The target is a carboxymuconolactone decarboxylase-like domain-containing protein.

Target sequence: MSTNARTSERNNVPDTDNAPGESEALEYVNQMARARGYVLPYHKLMARADLDVLKAANGLVSAAYTRQRRLDKATKELIFITSLTVLKASPGHIAGHIRVALDLGVSPEEVLEAIEIALPEAGVVAFQHGFEVWADVVGATGIEPTVEVHGSAG

Starting minibinder sequence: MSLSLEDKALIYMAVGDIAKGSKDPKEDAKNFLESKRELYKNVDEEDKPFVQRVINELEKIIRR

Modelled complex:
């Protein structure tokens, strides 16, 4: 049967040799590194595994999100923060977008409201995740009880 | 060159990961700082304040 992979060596990643396709992947990763000063481990893996899909994904991010369209930058950031909260994206990823929103002039309270929108439909677990990231970024502090609390010492 | 919203968010994520999750924050911050100083030279004027904020944060980590 022809179910044998004719490219079983595809899983063998050449070192720094100029294999066909590897030179293009390296150049694309270097371009990303120069433009951002940082390349995600996911991008490094994807560039080798399927460069065309990585390029398409980055093109979609550009077309839908980073390119100037009708929604302003602040609105797009708030939508992104809410979406990442619902998905329980890593705290660092959520924090990065919160900081961009603040740089754009969005208030800490407006960011909080965007995160709170996640609560009615996505529930407290997603909301708490985004809320705690927000609190850390903006330096929010909690209210401590001044009465003895039953069974909560731990 | 200009930095996208995504570029800025990912740079901030990287700075935060260095500050809070790195095994060697000073070394990682030194390495990241070198590329950010080069980035400063190449970005459009409108993005220089952002890159300067990132540079300042990295320098703070190195001095701890």
């Amino acid at each position: 049967m022809s179910t044998n992979a004719r490219t079983s060596e595809r899983n063998n990643v050449p070192d720094t040799d100029n294999a066909p396709g590897e030179s293009e992947a390296l150049e694309y990763v270097n371009q990303m590194a120069r433009a951002r000063g940082y390349v995600l481990p996911y991008h490094k893996l994807m560039a080798r595994a399927d460069l065309d899909v990585l390029k398409a994904a980055n093109g979609l991010v550009s077309a839908a999100y980073t390119r100037q369209r009708r929604l302003d930058k602040a609105t797009k950031e708030l939508i992104f923060i809410t979406s990442l909260t619902v998905l329980k994206a890593s705290p660092g990823h959520i924090a990065g977008h919160i900081r961009v929103a603040l740089d754009l002039g969005v208030s800490p309270e407006e960011v909080l409201e965007a995160i709170e929108i996640a609560l009615p439909e996505a529930g407290v677990v997603a909301f708490q995740h985004g809320f705690e990231v927000w609190a850390d970024v903006v330096g929010a502090t909690g209210i401590e009880p001044t009465v003895e609390v039953h069974g909560s010492a731990g | 060159m200009s930095l996208s919203l995504e570029d800025k968010a990912l740079i901030y994520m990287a700075v935060g990961d260095i500050a809070k999750g790195s095994k060697d924050p000073k070394e990682d911050a030194k390495n990241f700082l070198e590329s950010k100083r080069e980035l400063y030279k190449n970005v459009d004027e409108e993005d220089k304040p952002f890159v300067q904020r990132v540079i300042n944060e990295l320098e703070k980590i190195i001095r701890r």

All structures and changes in binding described here are computed predictions, not laboratory measurements.

## Step 1: L5I

The starting design is our first template, the best design so far, on which each change is made. Its Leu5, in helix 1, rests against the target's Tyr65 and Lys73, so what happens when L5I moves the branch in that side chain?

Predicted binding stays about the same, and the template keeps leucine. Ile5 holds both contacts and also reaches the target's Glu77 and Val100, so touching more residues need not improve a design.

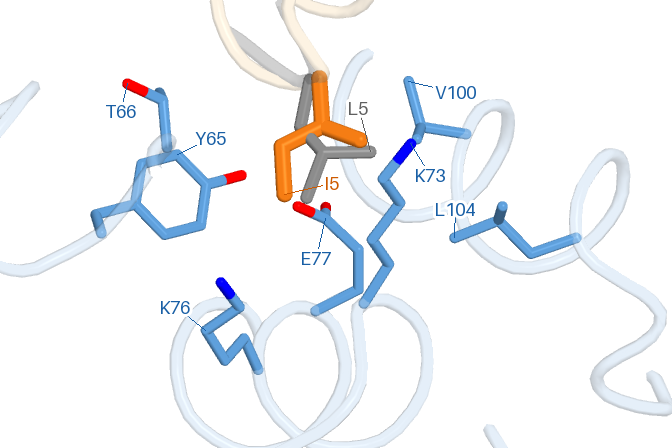
L5I, with the old side chain in gray, the new one in orange, and target residues including Tyr65, Lys73, Glu77 and Val100 in blue. In every panel, a dashed line is a polar contact in that particular model; the text follows the consensus of the predictions, so the two can differ.

## Step 2: K8F

Lys8, in the binder's first helix, only grazes the target's Val100. How does K8F fare, with an aromatic ring beside that hydrophobic residue?

It is expected to hurt badly and is dropped. The binder can no longer be placed on the target with confidence, and the faint original contact does not explain why.

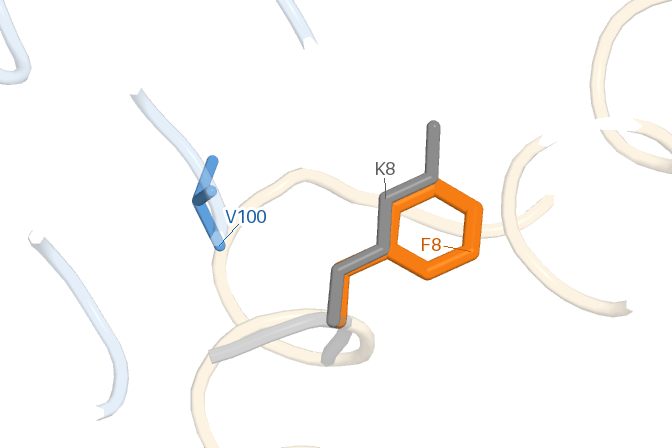
K8F beside the target's Val100.

## Step 3: F50L+E57L

In the binder's helix 3, Phe50 brushes the target's Asp103, while Glu57 forms a salt bridge with the target's Arg99. What if both become leucine?

F50L+E57L is predicted to impair binding severely, leaving no reliable model of the complex, and the template stands. The lost salt bridge may matter, as may altered packing around position 50, but this step cannot separate them.

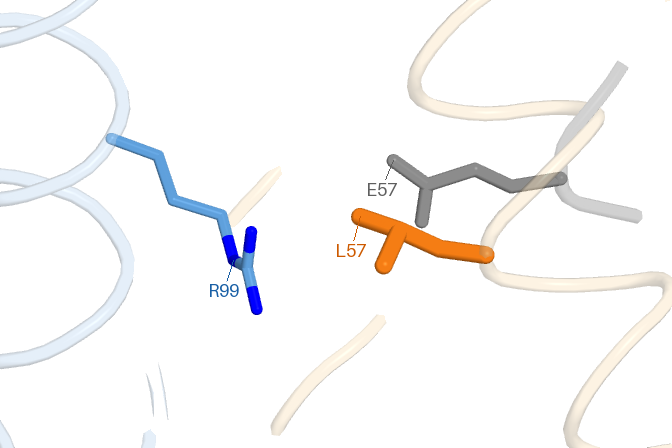
E57L beside the target's Arg99.

## Step 4: A14P

The binder's Ala14 sits within helix 1, against the target's Tyr38. What would you expect from A14P?

The change is expected to hurt greatly, so alanine stays. No dependable bound arrangement emerges. Proline lacks the backbone hydrogen bond donor that a helix relies on, and it probably distorts the helix that supplies most of the interface.

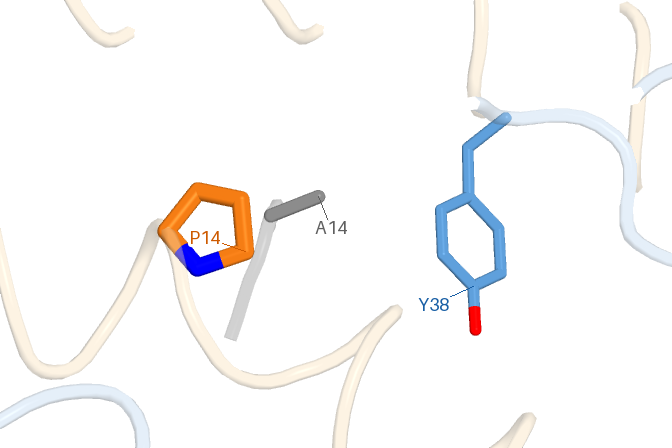
A14P next to the target's Tyr38.

## Step 5: D7L

Asp7, in the binder's helix 1, lies against the target's Arg36 and forms a salt bridge with it. What comes of D7L, which offers a similar shape without the charge?

It is predicted to impair binding and is set aside. Leu7 touches the target's Arg36 and Tyr38, while the binder's Leu5 trades the target's Tyr65 for Val100 and Leu104. The new packing apparently cannot make up for the missing charge pair.

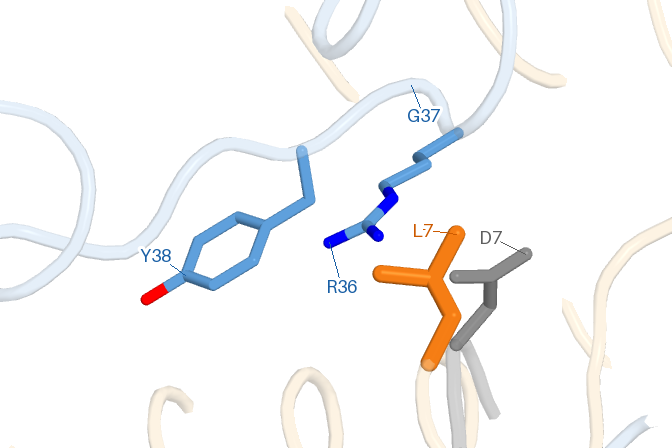
D7L with the target's Arg36, Gly37 and Tyr38.

## Step 6: K36P

From helix 2, the binder's Lys36 touches Gly37 in a target loop and hydrogen bonds to its backbone. How does the design respond to K36P?

Proline is expected to hurt a great deal, and the template is unchanged. The binder's position becomes uncertain, plausibly because proline disrupts helix 2.

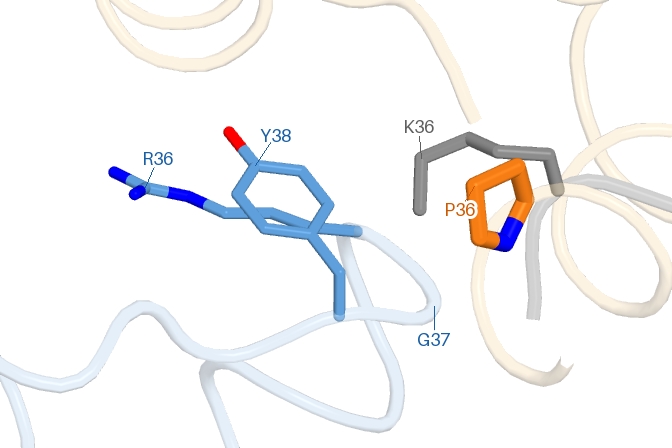
K36P near the target's Arg36, Gly37 and Tyr38.

## Step 7: K36M

Take the same Lys36, with its hydrogen bond to the target's Gly37. What about K36M, which keeps a long side chain but removes the charged tip?

This change is predicted to improve binding and joins the template. Met36 still touches Gly37, without the hydrogen bond, and the binder's Ser35 now meets that glycine too. The bond therefore looks dispensable, and the contrast with proline probably reflects how comfortably methionine sits in a helix.

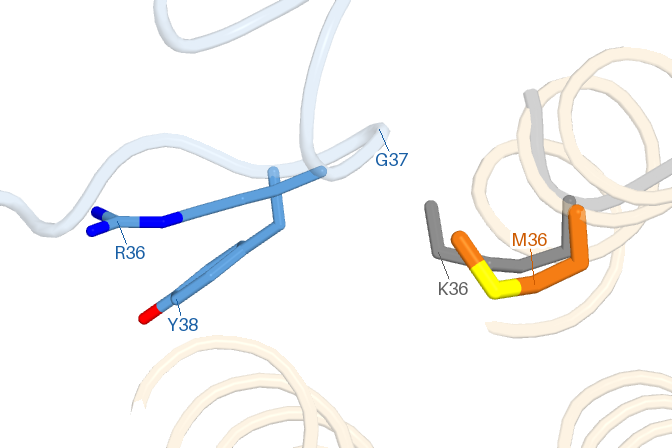
K36M near the target's Arg36, Gly37 and Tyr38.

## Step 8: Y12T+F32L

The binder's Tyr12, in helix 1, lies across the target's Arg99, Val100 and Asp103, hydrogen bonding to the last. Its Phe32, in helix 2, meets the target's Tyr38. What happens when smaller side chains replace both rings?

Y12T+F32L is predicted to impair binding sharply and is discarded, with no trustworthy complex to inspect. Packing is probably lost on separate patches of the target, though neither change can be blamed individually.

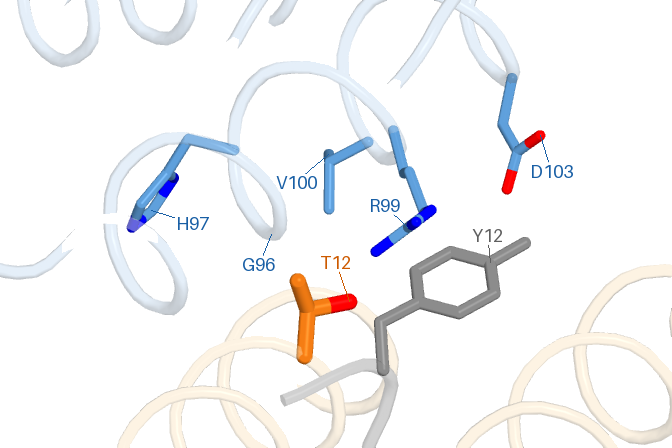
Y12T among the target's Gly96, His97, Arg99, Val100 and Asp103.

## Step 9: Y12W

Suppose the binder's Tyr12 grows instead. How does Y12W suit the surface formed by the target's Arg99, Val100 and Asp103?

Tryptophan is expected to hurt severely, so tyrosine remains. The prediction cannot settle on a bound position. Perhaps the larger ring fits poorly, and it also lacks the hydroxyl that bonds to Asp103.

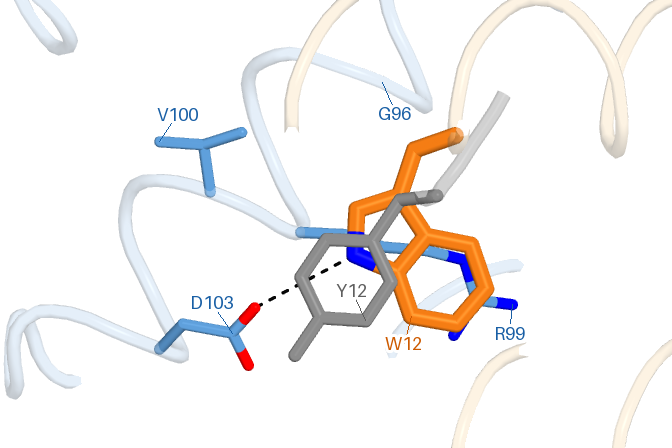
Y12W among the target's Gly96, Arg99, Val100 and Asp103.

## Step 10: E57R

Return to the salt bridge between Glu57, in the binder's helix 3, and the target's Arg99. What does E57R do?

It is predicted to impair binding, and the template keeps glutamate. Arg57 still touches Arg99, and the binder's Tyr12 gains contact with the target's Gly96. The likely cost is electrostatic, since positive charges now sit close together where opposite ones attracted.

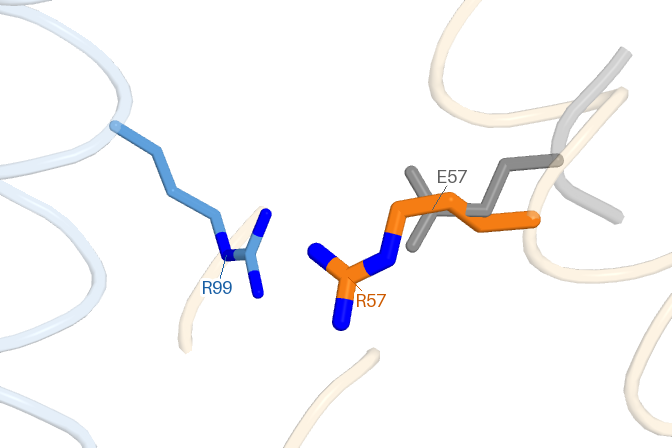
E57R beside the target's Arg99.

## Step 11: G16H

Gly16, in the binder's helix 1, makes no consistent contact with the target. What follows when G16H puts a ring there?

Histidine is expected to help and is carried forward. His16 settles against the target's Pro91, Gly92 and Ala95, and the binder's Tyr12 picks up the target's Gly96. The ring seems to fill vacant space over a helix whose small residues allow a close approach. Replacing glycine may also steady the binder's own helix.

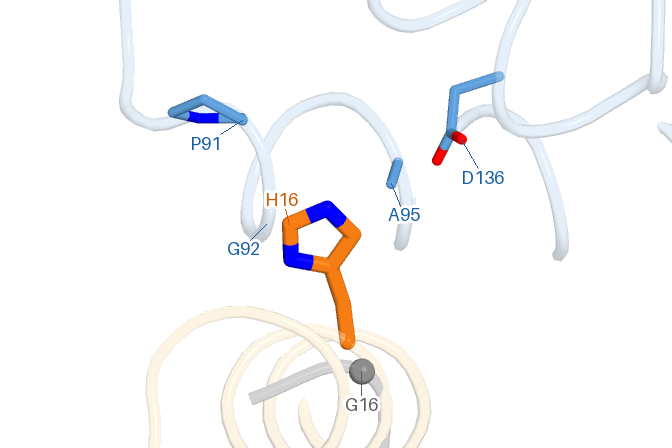
G16H with the target's Pro91, Gly92, Ala95 and Asp136.

## Step 12: A14K+G21S

In the binder's helix 1, Ala14 touches the target's Tyr38, while Gly21 has no lasting contact with the target. Where does A14K+G21S take us?

The pair is predicted to improve binding, and both changes enter the template. Lys14 lies against Tyr38, and Ser21 still has no steady partner. Lysine's long carbon chain may cover the ring better than alanine does, but this step alone cannot assign the credit.

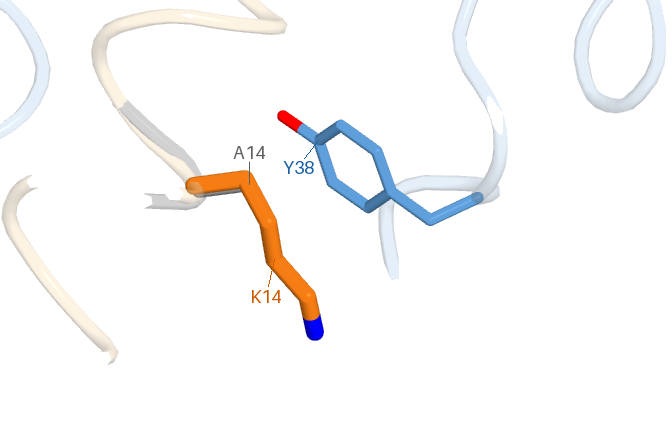
A14K next to the target's Tyr38.

## Step 13: L39N

Leu39, in the binder's helix 2, leans on the target's Ala35. Does it matter if L39N makes this position polar?

The predicted effect is neutral, and leucine stays. Asn39 hydrogen bonds to the backbone of the target's Arg34 and Ala35, and the binder's Leu3 comes against Ala35. The new interactions may simply balance the hydrophobic contact given up.

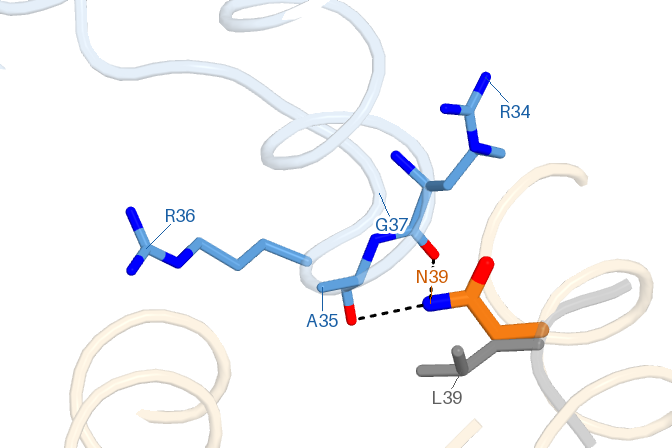
L39N with the target's Arg34, Ala35, Arg36 and Gly37.

## Step 14: K14A

The template's Lys14 rests on the target's Tyr38. What if K14A restores alanine while Ser21 stays?

The reversal is expected to hurt greatly, so lysine is kept. Ala14 still touches Tyr38, and the binder's Glu6 gains the target's Tyr65. However, the binder's Ile11, Phe32 and Leu39 lose their respective contacts with the target's Arg36, Gly37 and Ala35. This points to lysine as the useful half of step 12, perhaps because it seats the binder along this whole stretch.

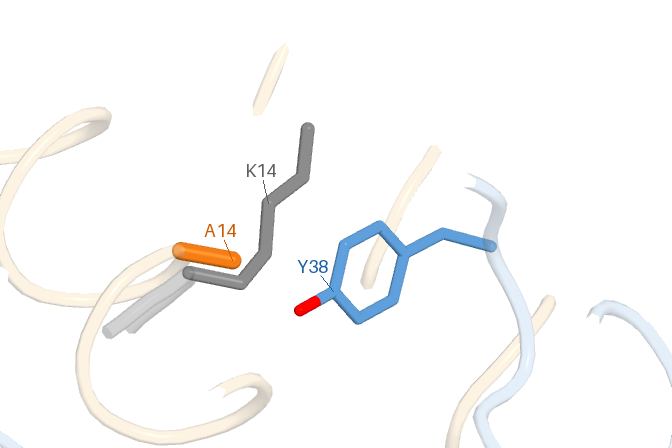
K14A next to the target's Tyr38.

## Step 15: Y12F

The binder's Tyr12 now spans the target's Gly96, Arg99, Val100 and Asp103, still hydrogen bonding to Asp103. What does Y12F do by removing only the hydroxyl?

It is predicted to impair binding and is not adopted. Phe12 keeps the same neighbours but loses the hydrogen bond, and the binder's His16 slips off the target's Pro91. Since the ring's packing survives, the hydroxyl itself appears to contribute.

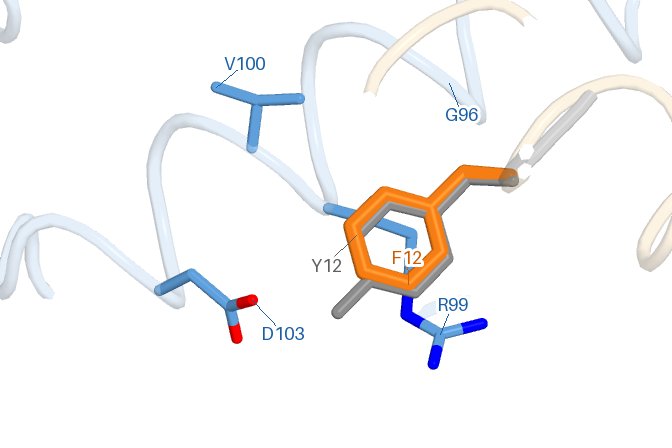
Y12F among the target's Gly96, Arg99, Val100 and Asp103.

## Step 16: L5Q

The binder's Leu5 still meets the target's Tyr65 and Lys73. How does this site take the polar amide of L5Q?

Expected binding hardly moves, and the template stays as it is. Gln5 keeps those contacts, adds the target's Val100, and hydrogen bonds to the target's Glu77 and the backbone of Lys73. Those bonds may only repay the cost of taking the amide out of water.

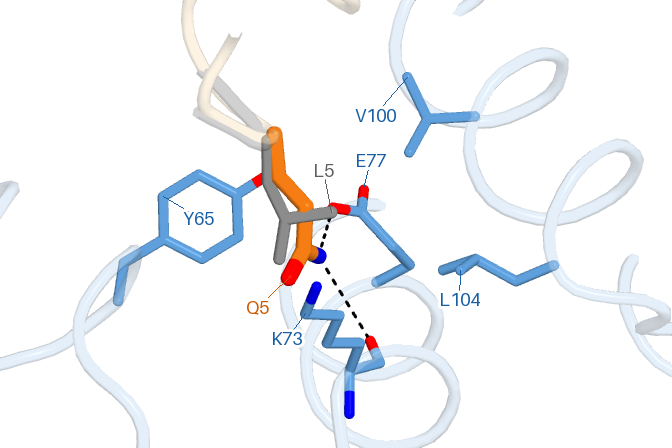
L5Q with the target's Tyr65, Lys73, Glu77, Val100 and Leu104.

## Step 17: L3Q

Leu3, in the loop before the binder's first helix, just skims the target's Ala35. What would you guess for L3Q?

It is predicted to make little difference and is left out. Gln3 hydrogen bonds to the backbone of Ala35, while the binder's Leu39 loses contact with that residue, so the gain and loss may cancel.

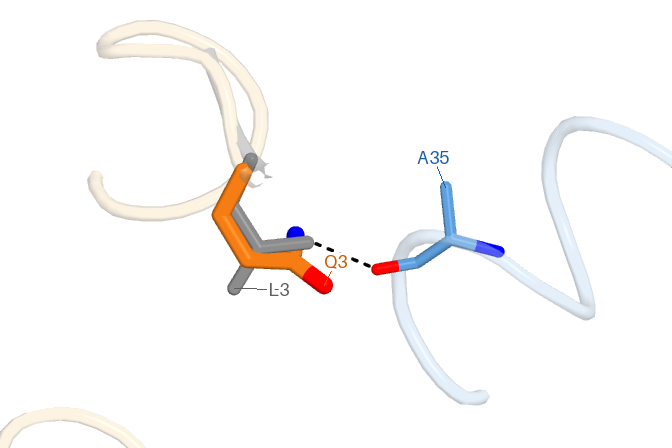
L3Q beside the target's Ala35.

## Step 18: D17Y

Asp17, in the binder's helix 1, makes only glancing contact with the target's Gly92. What happens when D17Y swaps its charge for a large ring?

Tyrosine is expected to hurt badly, and aspartate stays. Tyr17 finds no stable partner, and the binder's Leu10 loses the target's Leu40. The helix may shift, but the contacts do not explain so large an effect.

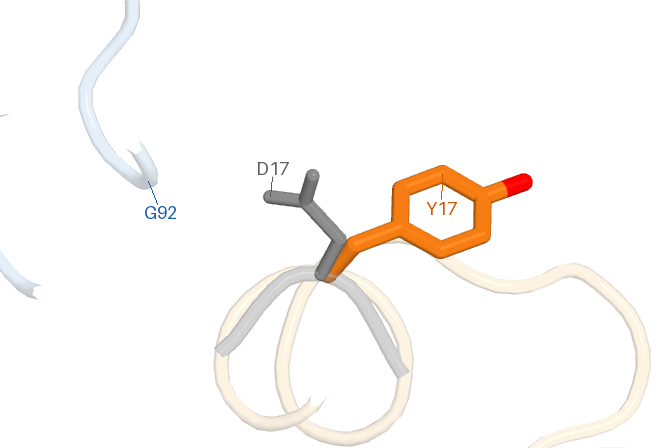
D17Y near the target's Gly92.

## The resulting design

The best design is the template from step 12, carrying A14K+G16H+G21S+K36M. Together these changes are predicted to improve binding greatly over the start, and the interface is modelled with confidence.

Final sequence: MSLSLEDKALIYMKVHDIAKSSKDPKEDAKNFLESMRELYKNVDEEDKPFVQRVINELEKIIRR

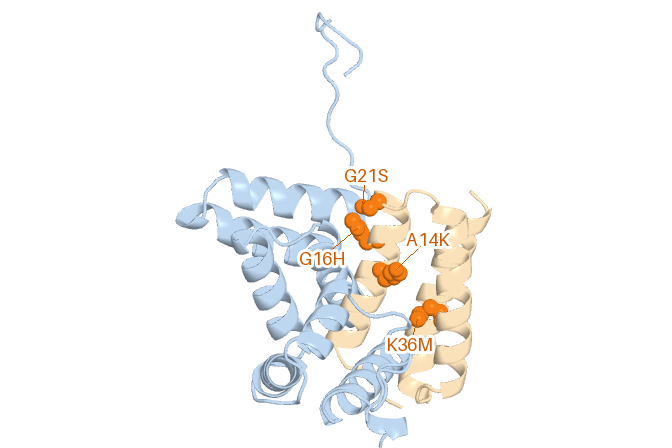
The whole final complex, with the target in pale blue, the binder in pale orange, and the side chains that differ from the start as orange spheres.

## What this target wants from a binder

The predictions favor an intact helix 1 that engages both the target's Ala35 to Leu40 stretch and its helix from Pro91 to Asp103. Facing the first, they favor aspartate at binder position 7, paired with the target's Arg36, and a long lysine at 14, against the target's Tyr38. Nearby, binder position 36 does better with methionine than lysine, perhaps indirectly, since in the final complex it is the binder's Phe32 and Ser35 that meet the target's Gly37.

Facing the target's helix, they favor tyrosine at binder position 12, its hydroxyl bonded to Asp103, and histidine at 16, over Pro91, Gly92 and Ala95. From helix 3, an acidic side chain at 57 suits the target's Arg99.

Binder positions 3, 5 and 39 tolerate the replacements tried, though added hydrogen bonds there bring no clear predicted gain. The predictions weigh against proline in the contacting helices, breaking the salt bridges at binder positions 7 and 57, replacing the binder's Tyr12 even with another aromatic residue, and placing large rings at its positions 8 and 17.